# An antibody Fv against a Burkholderiaceae DUF4115 domain

A lone tryptophan sat on one of the strands of the target, a DUF4115 domain-containing protein from Burkholderiaceae that may be represented here by a single domain. All effects on binding, like the structures behind them, were computed rather than measured.

Target sequence: RAGVSAAAPAQPASVAVAAGQSMVELKVKQDSWFSVRDKSGKELFSGLVRGGEAKQVAGDGPFKVTIGNKAGLDTVAFDGKPVDPAKYSAARGNVARFTLP

Starting Fv: VH: QVQLQESGPGLVKPSETLSLTCTVSGYSISPRYFYGWIRQPPGKGLEWIGSILGFELDEYNPSLKTRVTISVDTSKNQFSLKLSSVTAADTAVYYCAREGEDDDDDDDTFIWAFAIWGQGTMVTVSS VL: QSALTQPPSASGSPGQSVTISCTGTSSDILDGYEVSWYQQHPGKAPKLMIYEDSKRPSGVPDRFSGSKSGNTASLTVSGLQAEDEADYYCSSGTDEQPEVFGGGTKLTVL

The predicted pose of the binder on its target:
């Protein structure tokens, strides 16, 4: 067998979308808190997303989504398509909560 | 059933720091809820002090912002209020509260308001 | 109480209906944000009665109703009962903070 190749560090498995699953992506201009729960209420992700970065979360939709610091929001996408802003216009203050799709 | 209970000293001297803790029971404290502190001076109305979401995103009443810190201790299932440099004007009943009642399978019903309240604790600022 | 204005008092007799108003001090406040209403009996913590302008949490009877038109929200208590005597607070978010309370309305049952 060929000798040991130089093992690159395992790339982070940051985004793995299984067949039949959906993905939500949050892009932010300012630090914003992001929470995604699946249809069973399981927390798929919760944490701060740094301004200028994006976070992708895959799972079994529909998703319950919370975004803190809504003013820092750039875009929300579901399965690669931008979410209609009307979905989060009923937010309270600087926090948005909505369901996707 | 989720319950909230405030605890802390009932008497605080002027210029010191008021420090209160809200103990959450019946439920593990969760980053998806807005946890807040509200106060009410005797005979007066409710005043929102501040809230914290995701254990990291804290927001404060602009009139109190320079003196207030809210923090969470998940290992004790608690969140806390510190209000520095108190005066007699800070004498009030202090409430902790959480938004949302219960999680519901109905996607279009989430309560965006403080549905769960502690019983309140009176704090007097006096020499 | 700069952002939300309520009358300081309201009254009605048993069985009547009473409406308590809540008006934003700027015309955009209540158009853009959802209003909640809280009931507070003396010595007790506030209780959420209405959220999202007109929705009731479980356990709140339907004689409590909320509405919003333009920059004014209203809480209506129909079939007034002695136990409805309490202070009532509206609340809403703003662009600056997630929670602002009105000054409160003392409802008296005559």
């Amino acid at each position: 067998r060929a000798g040991v190749s130089a093992a690159a560090p395992a790339q982070p498995a940051s985004v793995a979308v299984a067949a039949g699953q959906s993905m939500v992506e949050l892009k932010v201009k300012q630090d914003s808190w992001f929470s995604v729960r699946d249809k069973s209420g399981k927390e798929l992700f919760s944490g701060l997303v740094r301004g200028g970065e994006a976070k992708q979360v895959a799972g079994d939709g529909p998703f319950k989504v919370t975004i803190g610091n809504k003013a820092g929001l750039d875009t929300v996408a579901f399965d690669g398509k931008p979410v209609d802003p009307a979905k989060y216009s009923a937010a309270r203050g600087n926090v948005a909560r909505f369901t996707l799709p | 059933q989720v319950q909230l209970q405030e605890s802390g000293p009932g008497l605080v001297k002027p210029s010191e720091t008021l420090s209160l803790t809200c103990t959450v029971s019946g439920y593990s404290i969760s980053p998806r809820y807005f946890y807040g502190w509200i106060r009410q001076p005797p005979g007066k109305g409710l005043e929102w002090i501040g809230s914290i979401l995701g254990f990291e995103l804290d927001e404060y009443n602009p009139s109190l912002k320079t003196r207030v810190t809210i923090s969470v201790d998940t290992s004790k299932n608690q969140f806390s209020l510190k209000l520095s440099s108190v005066t007699a004007a800070d004498t009030a009943v202090y409430y902790c509260a959480r938004e949302g009642e219960d999680d519901d399978d109905d996607d279009d019903t989430f309560i965006w308001a403080f549905a769960i309240w502690g019983q309140g604790t009176m704090v007097t600022v006096s020499s | 109480q700069s952002a939300l204005t309520q009358p300081p008092s309201a009254s009605g007799s048993p069985g009547q209906s009473v409406t308590i108003s809540c008006t934003g001090t700027s015309s955009d406040i209540l158009d853009g944000y959802e209003v909640s209403w809280y009931q507070q009996h003396p010595g007790k913590a506030p209780k959420l009665m209405i959220y999202e302008d007109s929705k009731r949490p479980s356990g709140v009877p339907d004689r409590f109703s909320g509405s919003k038109s333009g920059n004014t929200a209203s809480l209506t208590v129909s079939g007034l009962q002695a136990e409805d005597e309490a202070d009532y607070y509206c609340s809403s978010g703003t662009d600056e903070q997630p929670e602002v309370f009105g000054g409160g309305t003392k409802l008296t049952v005559l």

Residues were numbered sequentially along each chain, with binder positions marked VH or VL. A script chose the mutations, and each variant was built on and compared with the incumbent, the best design up to that point.

## VH R32K/Y33E/G54D

VH R32K/Y33E/G54D was predicted to weaken binding. The mutations made CDR-H1 and CDR-H2 more acidic, but neither the start nor the variant could be placed reliably on the target, so no contacts explained the difference.

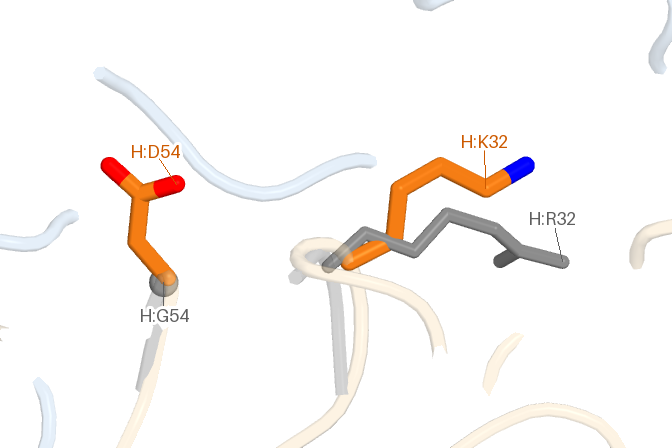
VH R32K and G54D, with the old binder laid onto the new pose and no target residue near enough to draw; close-ups show old side chains in gray, new ones in orange and target residues in blue. Only one of the repeated predictions is pictured each time, with dashes for its possible hydrogen bonds; the discussion ignores those that don't recur across predictions.

## VL E34D

VL E34D left predicted binding about the same. Shortening this CDR-L1 acid still gave no dependable pose, and the start remained the incumbent.

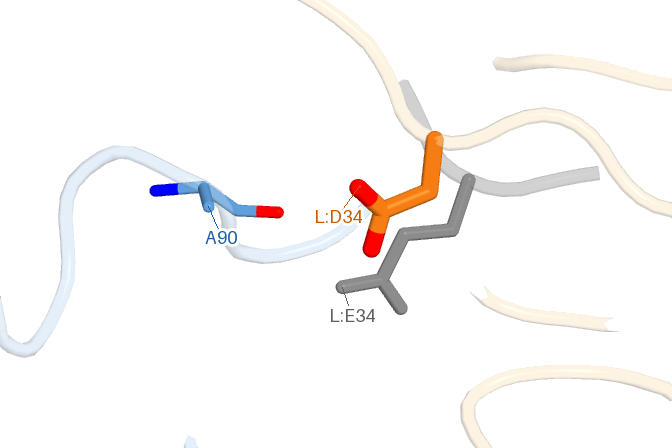
VL E34D with target A90.

## VH R32D/F34I and VL D31Y

With VH R32D/F34I and VL D31Y, predicted affinity increased, and this variant became the incumbent. A credible pose appeared. In CDR-H1, VH D32 formed a salt bridge with target R37 and hydrogen bonds with target S35 and, through backbone, R97. VH I34 lay against target V95, while VL Y31 made no lasting contact.

An acid plausibly suited this arginine-rich surface better than another arginine, although no mutation was tested alone.

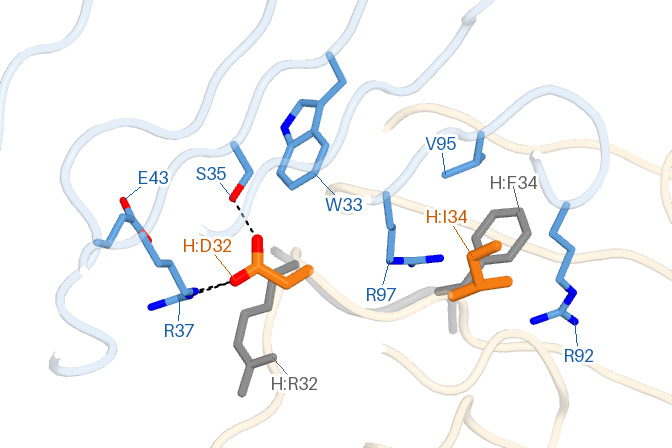
VH R32D and F34I among target W33, S35, R37, V95 and R97.

## VH D32T/D108E/F110S

VH D32T/D108E/F110S was computed to be unfavorable. The pose shifted, and VH T32 made a hydrogen bond to target R37 in place of the aspartate's salt bridge and wider network. In CDR-H3, VH D108 had rested against target K64, whereas E108 only grazed it and target G41. VH S110 brushed target R37, giving up the phenylalanine's packing against target K64 and R97. The lost charge and the lost ring could both have mattered.

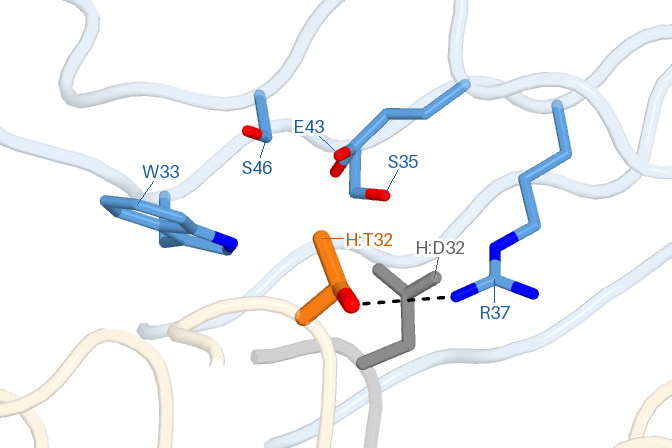
VH D32T near target S35, R37, E43 and S46.

## VH E99Q/D108E/F110L

Predicted binding was much weaker for VH E99Q/D108E/F110L, all in CDR-H3. No reliable pose survived. VH E99 had formed salt bridges with target R92 and R97, which neutral glutamine could not replace. The contacts of VH D108 with target K64, and of VH F110 with target K64 and R97, were also at stake, so the cause could not be narrowed to one position.

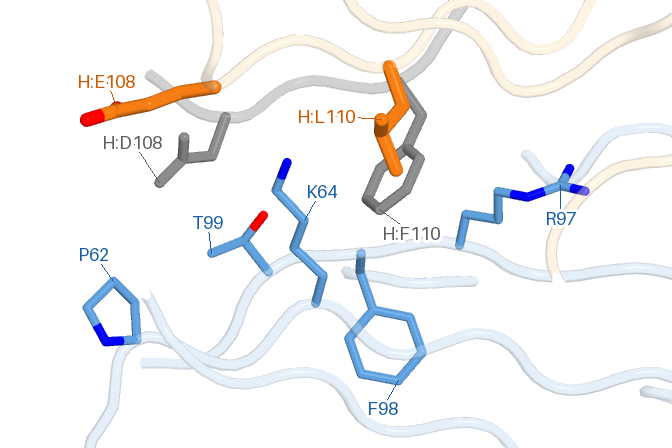
VH F110L and D108E, laid onto the incumbent's pose near target K64 and R97.

## VH W112E

VH W112E was predicted to be helpful and was carried forward. The CDR-H3 tryptophan had lain against target R92 and R97, with a backbone hydrogen bond to R92. Glutamate gave up that bond but stayed against both arginines and added a salt bridge to R97. VH I34 also gained contact with target R92. Between these basic side chains, a complementary charge appeared to be worth more than a large ring.

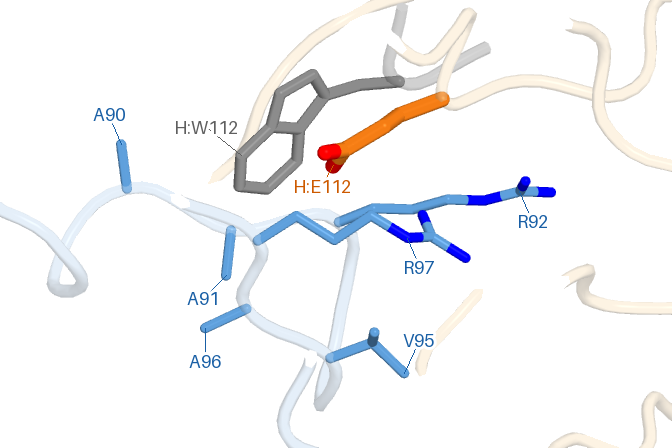
VH W112E beside target R92 and R97.

## VH I34S/Y35W/F110W

VH I34S/Y35W/F110W was predicted to be very harmful. The model no longer settled on a pose. Serine removed the nonpolar bulk that VH I34 had set against target R92 and V95. Tryptophans enlarged both VH F110, which had touched target R97, and VH Y35, which had no stable target contact. Lost packing, crowding or both may have been responsible.

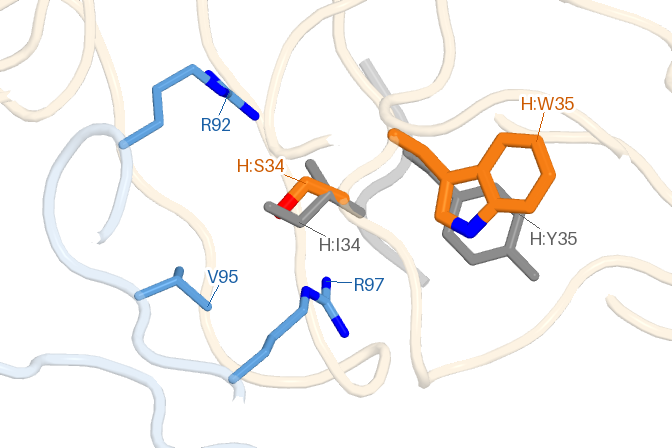
VH I34S and Y35W near target R92, V95 and R97.

## VH P31Y/E56L/E99D

Predicted affinity decreased sharply with VH P31Y/E56L/E99D. The binding arrangement again became uncertain. VH P31 had rested on target W33, VH E56 had skimmed target L48, and VH E99 had bridged target R92 and R97. Aspartate kept the charge but may have lacked the reach, while tyrosine may have disturbed CDR-H1. Both variants that altered VH E99 fared badly, though each carried other mutations.

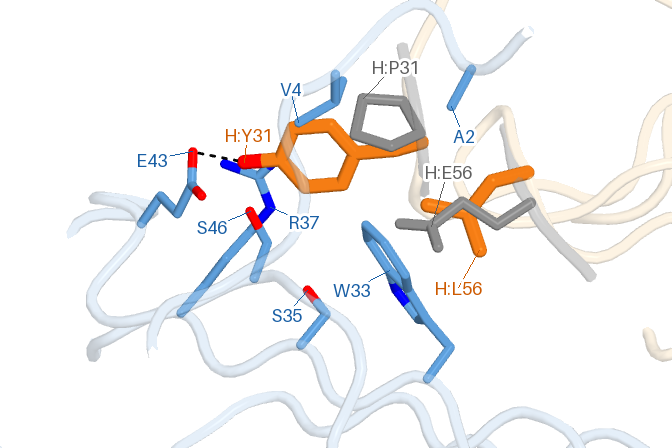
VH P31Y and E56L with target residues including W33, S35 and R37.

## VH L57F

VH L57F was predicted to strengthen binding, making it the next incumbent. This CDR-H2 position contacted target W33, G68 and N69 both before and after, while VH F114 lost contact with target R92. The partners alone did not explain the gain, but a flat ring may have covered the tryptophan and neighboring glycine better than leucine did.

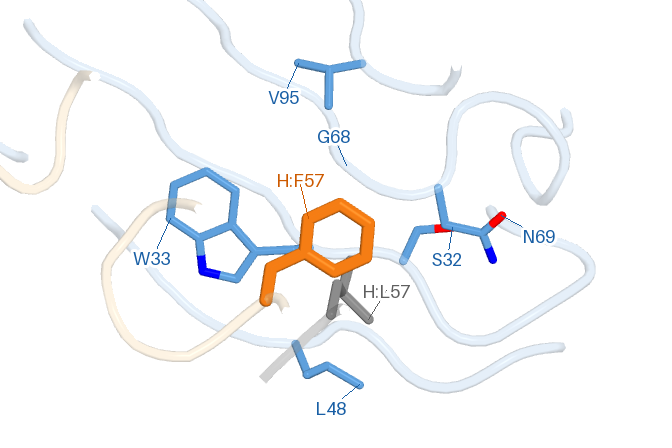
VH L57F beside target W33, G68 and N69.

## VH G54L/E112Q and VL G93A

The combination of VH G54L/E112Q and VL G93A was computed to be strongly unfavorable. It could not be docked with confidence. Glutamine removed the charge behind VH E112's salt bridge to target R97, but the earlier tryptophan had supported a pose without that charge. The glycines may therefore have mattered too. VH G54 had lightly touched target W33, and VL G93 in CDR-L3 had grazed target G93; added side chains could have crowded these spots or strained the loops.

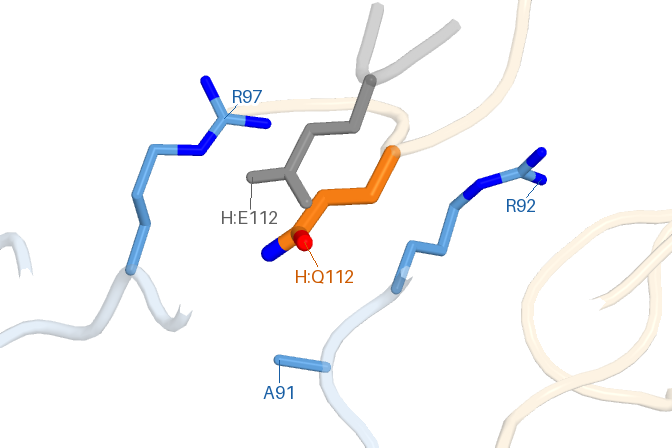
VH E112Q near target A91, R92 and R97.

## VL Y33F

For VL Y33F, predicted binding was weaker. Either ring lay against target G93, and VH F114 regained contact with target R92. The contacts did not account for the cost of removing this CDR-L1 hydroxyl.

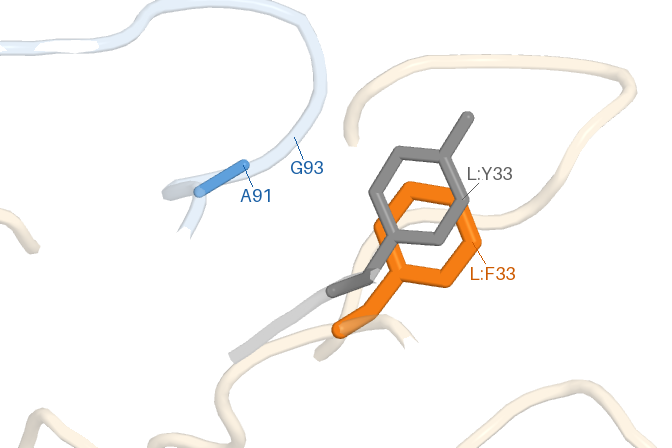
VL Y33F with target A91 and G93.

## VH L53F

VH L53F was predicted to be harmful. The CDR-H2 leucine had contacted target W33 and V95, and phenylalanine extended this to target T66 and G68. Nearby, VH P31 gained target W33, and VH F57 exchanged target G68 for target D31 and S32. However, VH E59 lost its hydrogen bond to target N94, and VH E112 lost its packing against target R92. In this background, the rearrangement seemed to cost more than the ring added.

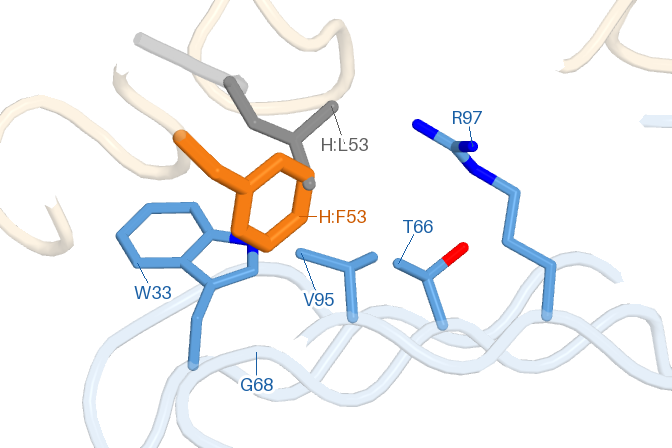
VH L53F among target W33, T66, G68 and V95.

## VH E56R and VL Y33F/E34D

Predicted affinity decreased with VH E56R and VL Y33F/E34D. VH position 56 stayed against target W33, and VL position 33 against target G93. VL E34 had packed against target A91 and shared a backbone-to-backbone hydrogen bond with it, whereas D34 only skirted target A90, A91 and R92. That looser fit may have contributed, but VL Y33F had already been unfavorable alone.

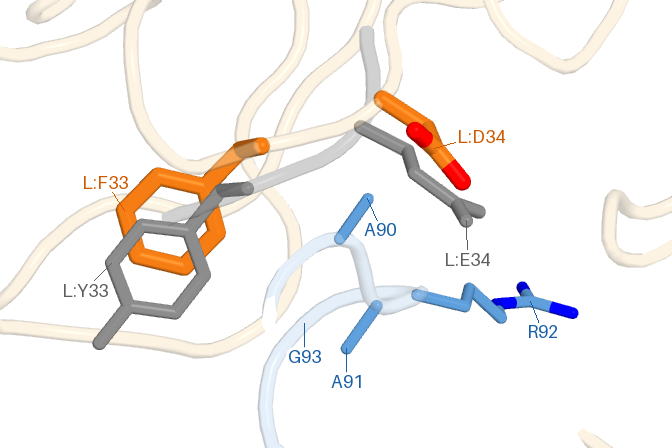
VL E34D and Y33F along target A90, A91, R92 and G93.

## VH L53W

VH L53W was predicted to weaken binding greatly. Where leucine had fitted against target W33 and V95, tryptophan left no trustworthy pose. Since phenylalanine had already rearranged neighboring contacts, the larger indole probably exceeded the available room.

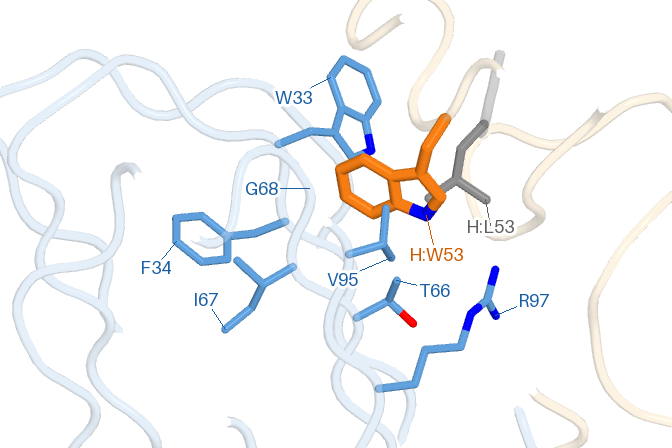
VH L53W with target W33, T66, G68 and V95.

## VL G32N

VL G32N was predicted to be harmless but brought no clear gain, so the incumbent stayed. The CDR-L1 glycine's backbone hydrogen bond with the backbone of target A91 disappeared, and asparagine found no persistent partner. VL E34 also lost its packing against target A91. These contacts appeared to be dispensable here.

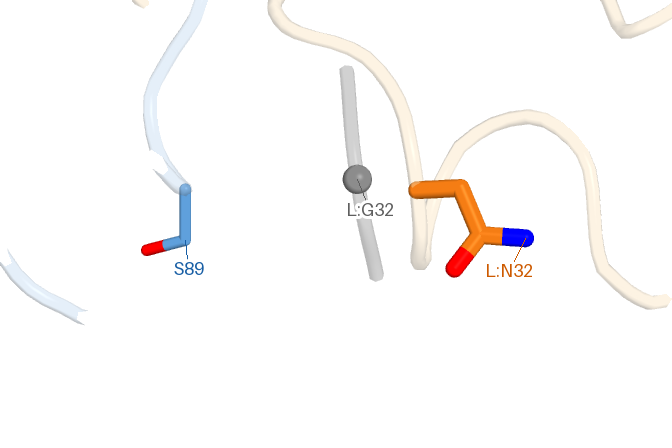
VL G32N with target S89.

## VH L53F/D103Y/D108F

Predicted binding was stronger with VH L53F/D103Y/D108F, which replaced the incumbent. In CDR-H3, VH D108 had only grazed target K64. F108 lay against target R37, S40 and G41, and made backbone hydrogen bonds with target K39 and K64. VH Y103 brushed target S40, where aspartate had made no consistent contact.

VH F53 again added target T66 and G68 to its contacts with target W33 and V95. VH P31 gained target W33, and VH D32 gained hydrogen bonds to target W33 and S35. VH I34 lost target R92, VH F57 lost target G68, and VH E59 lost a hydrogen bond to target N94.

Because VH L53F alone had been unfavorable, the CDR-H3 mutations probably outweighed its cost or changed its fit. VH F108 was the likelier contributor, but it was never isolated.

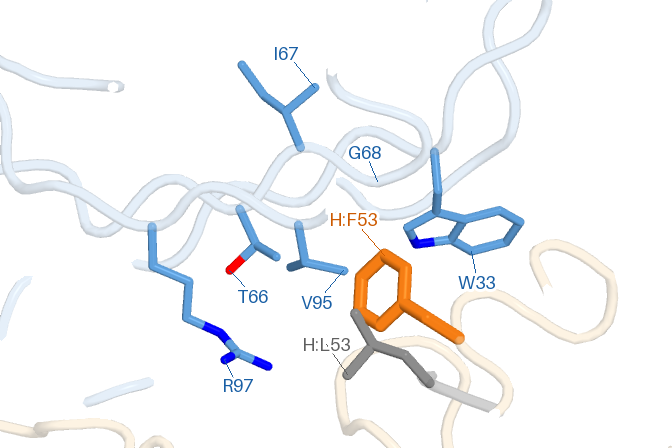
VH L53F among target W33, T66, G68 and V95.

## The resulting Fv

That last variant was the best overall, with a confidently modelled interface and far stronger predicted binding than the start. It carried VH R32D/F34I/L53F/L57F/D103Y/D108F/W112E and VL D31Y.

Final Fv: VH: QVQLQESGPGLVKPSETLSLTCTVSGYSISPDYIYGWIRQPPGKGLEWIGSIFGFEFDEYNPSLKTRVTISVDTSKNQFSLKLSSVTAADTAVYYCAREGEDYDDDDFTFIEAFAIWGQGTMVTVSS VL: QSALTQPPSASGSPGQSVTISCTGTSSDILYGYEVSWYQQHPGKAPKLMIYEDSKRPSGVPDRFSGSKSGNTASLTVSGLQAEDEADYYCSSGTDEQPEVFGGGTKLTVL

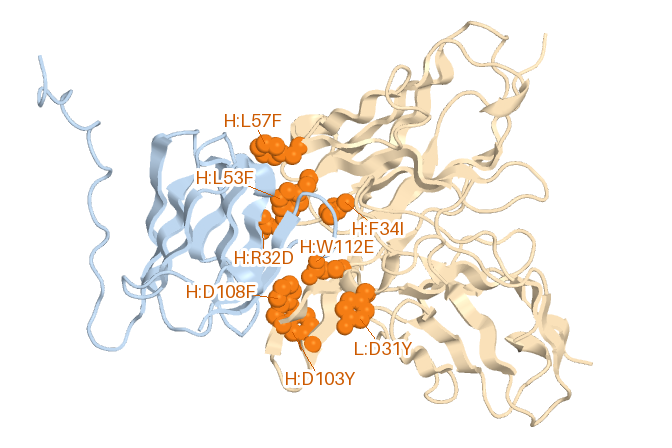
The final complex, with the target in pale blue, the binder in pale orange and side chains that differ from the start as orange spheres.

## What the predictions favored

The predictions favored acids facing the target's basic residues. In the final model, VH D32 paired with target R37 and hydrogen-bonded to target W33, S35 and S46, despite lying near the like-charged target E43. VH E99 and E112 paired with target R97, VH D107 with target K64, and VL E99 with target R92. Of these, only VH E112 was supported by a single mutation.

Around target W33 and V95, the models favored nonpolar side chains: proline at VH 31, isoleucine at VH 34, phenylalanine at VH 57, and leucine or, alongside the CDR-H3 changes, phenylalanine at VH 53. VH F108 covered the target loop at S40 and G41, and VH F110 lay against target R37 and R97. Tyrosine was preferred to phenylalanine at VL 33, beside the target loop around A91.

The clearest thing to avoid was tryptophan at VH 53. With less certainty, since the mutations came in groups, the predictions also argued against neutralizing VH D32, E99 or E112, shortening VH E99, replacing VH P31, I34 or F110, and adding side chains at VH G54 or VL G93.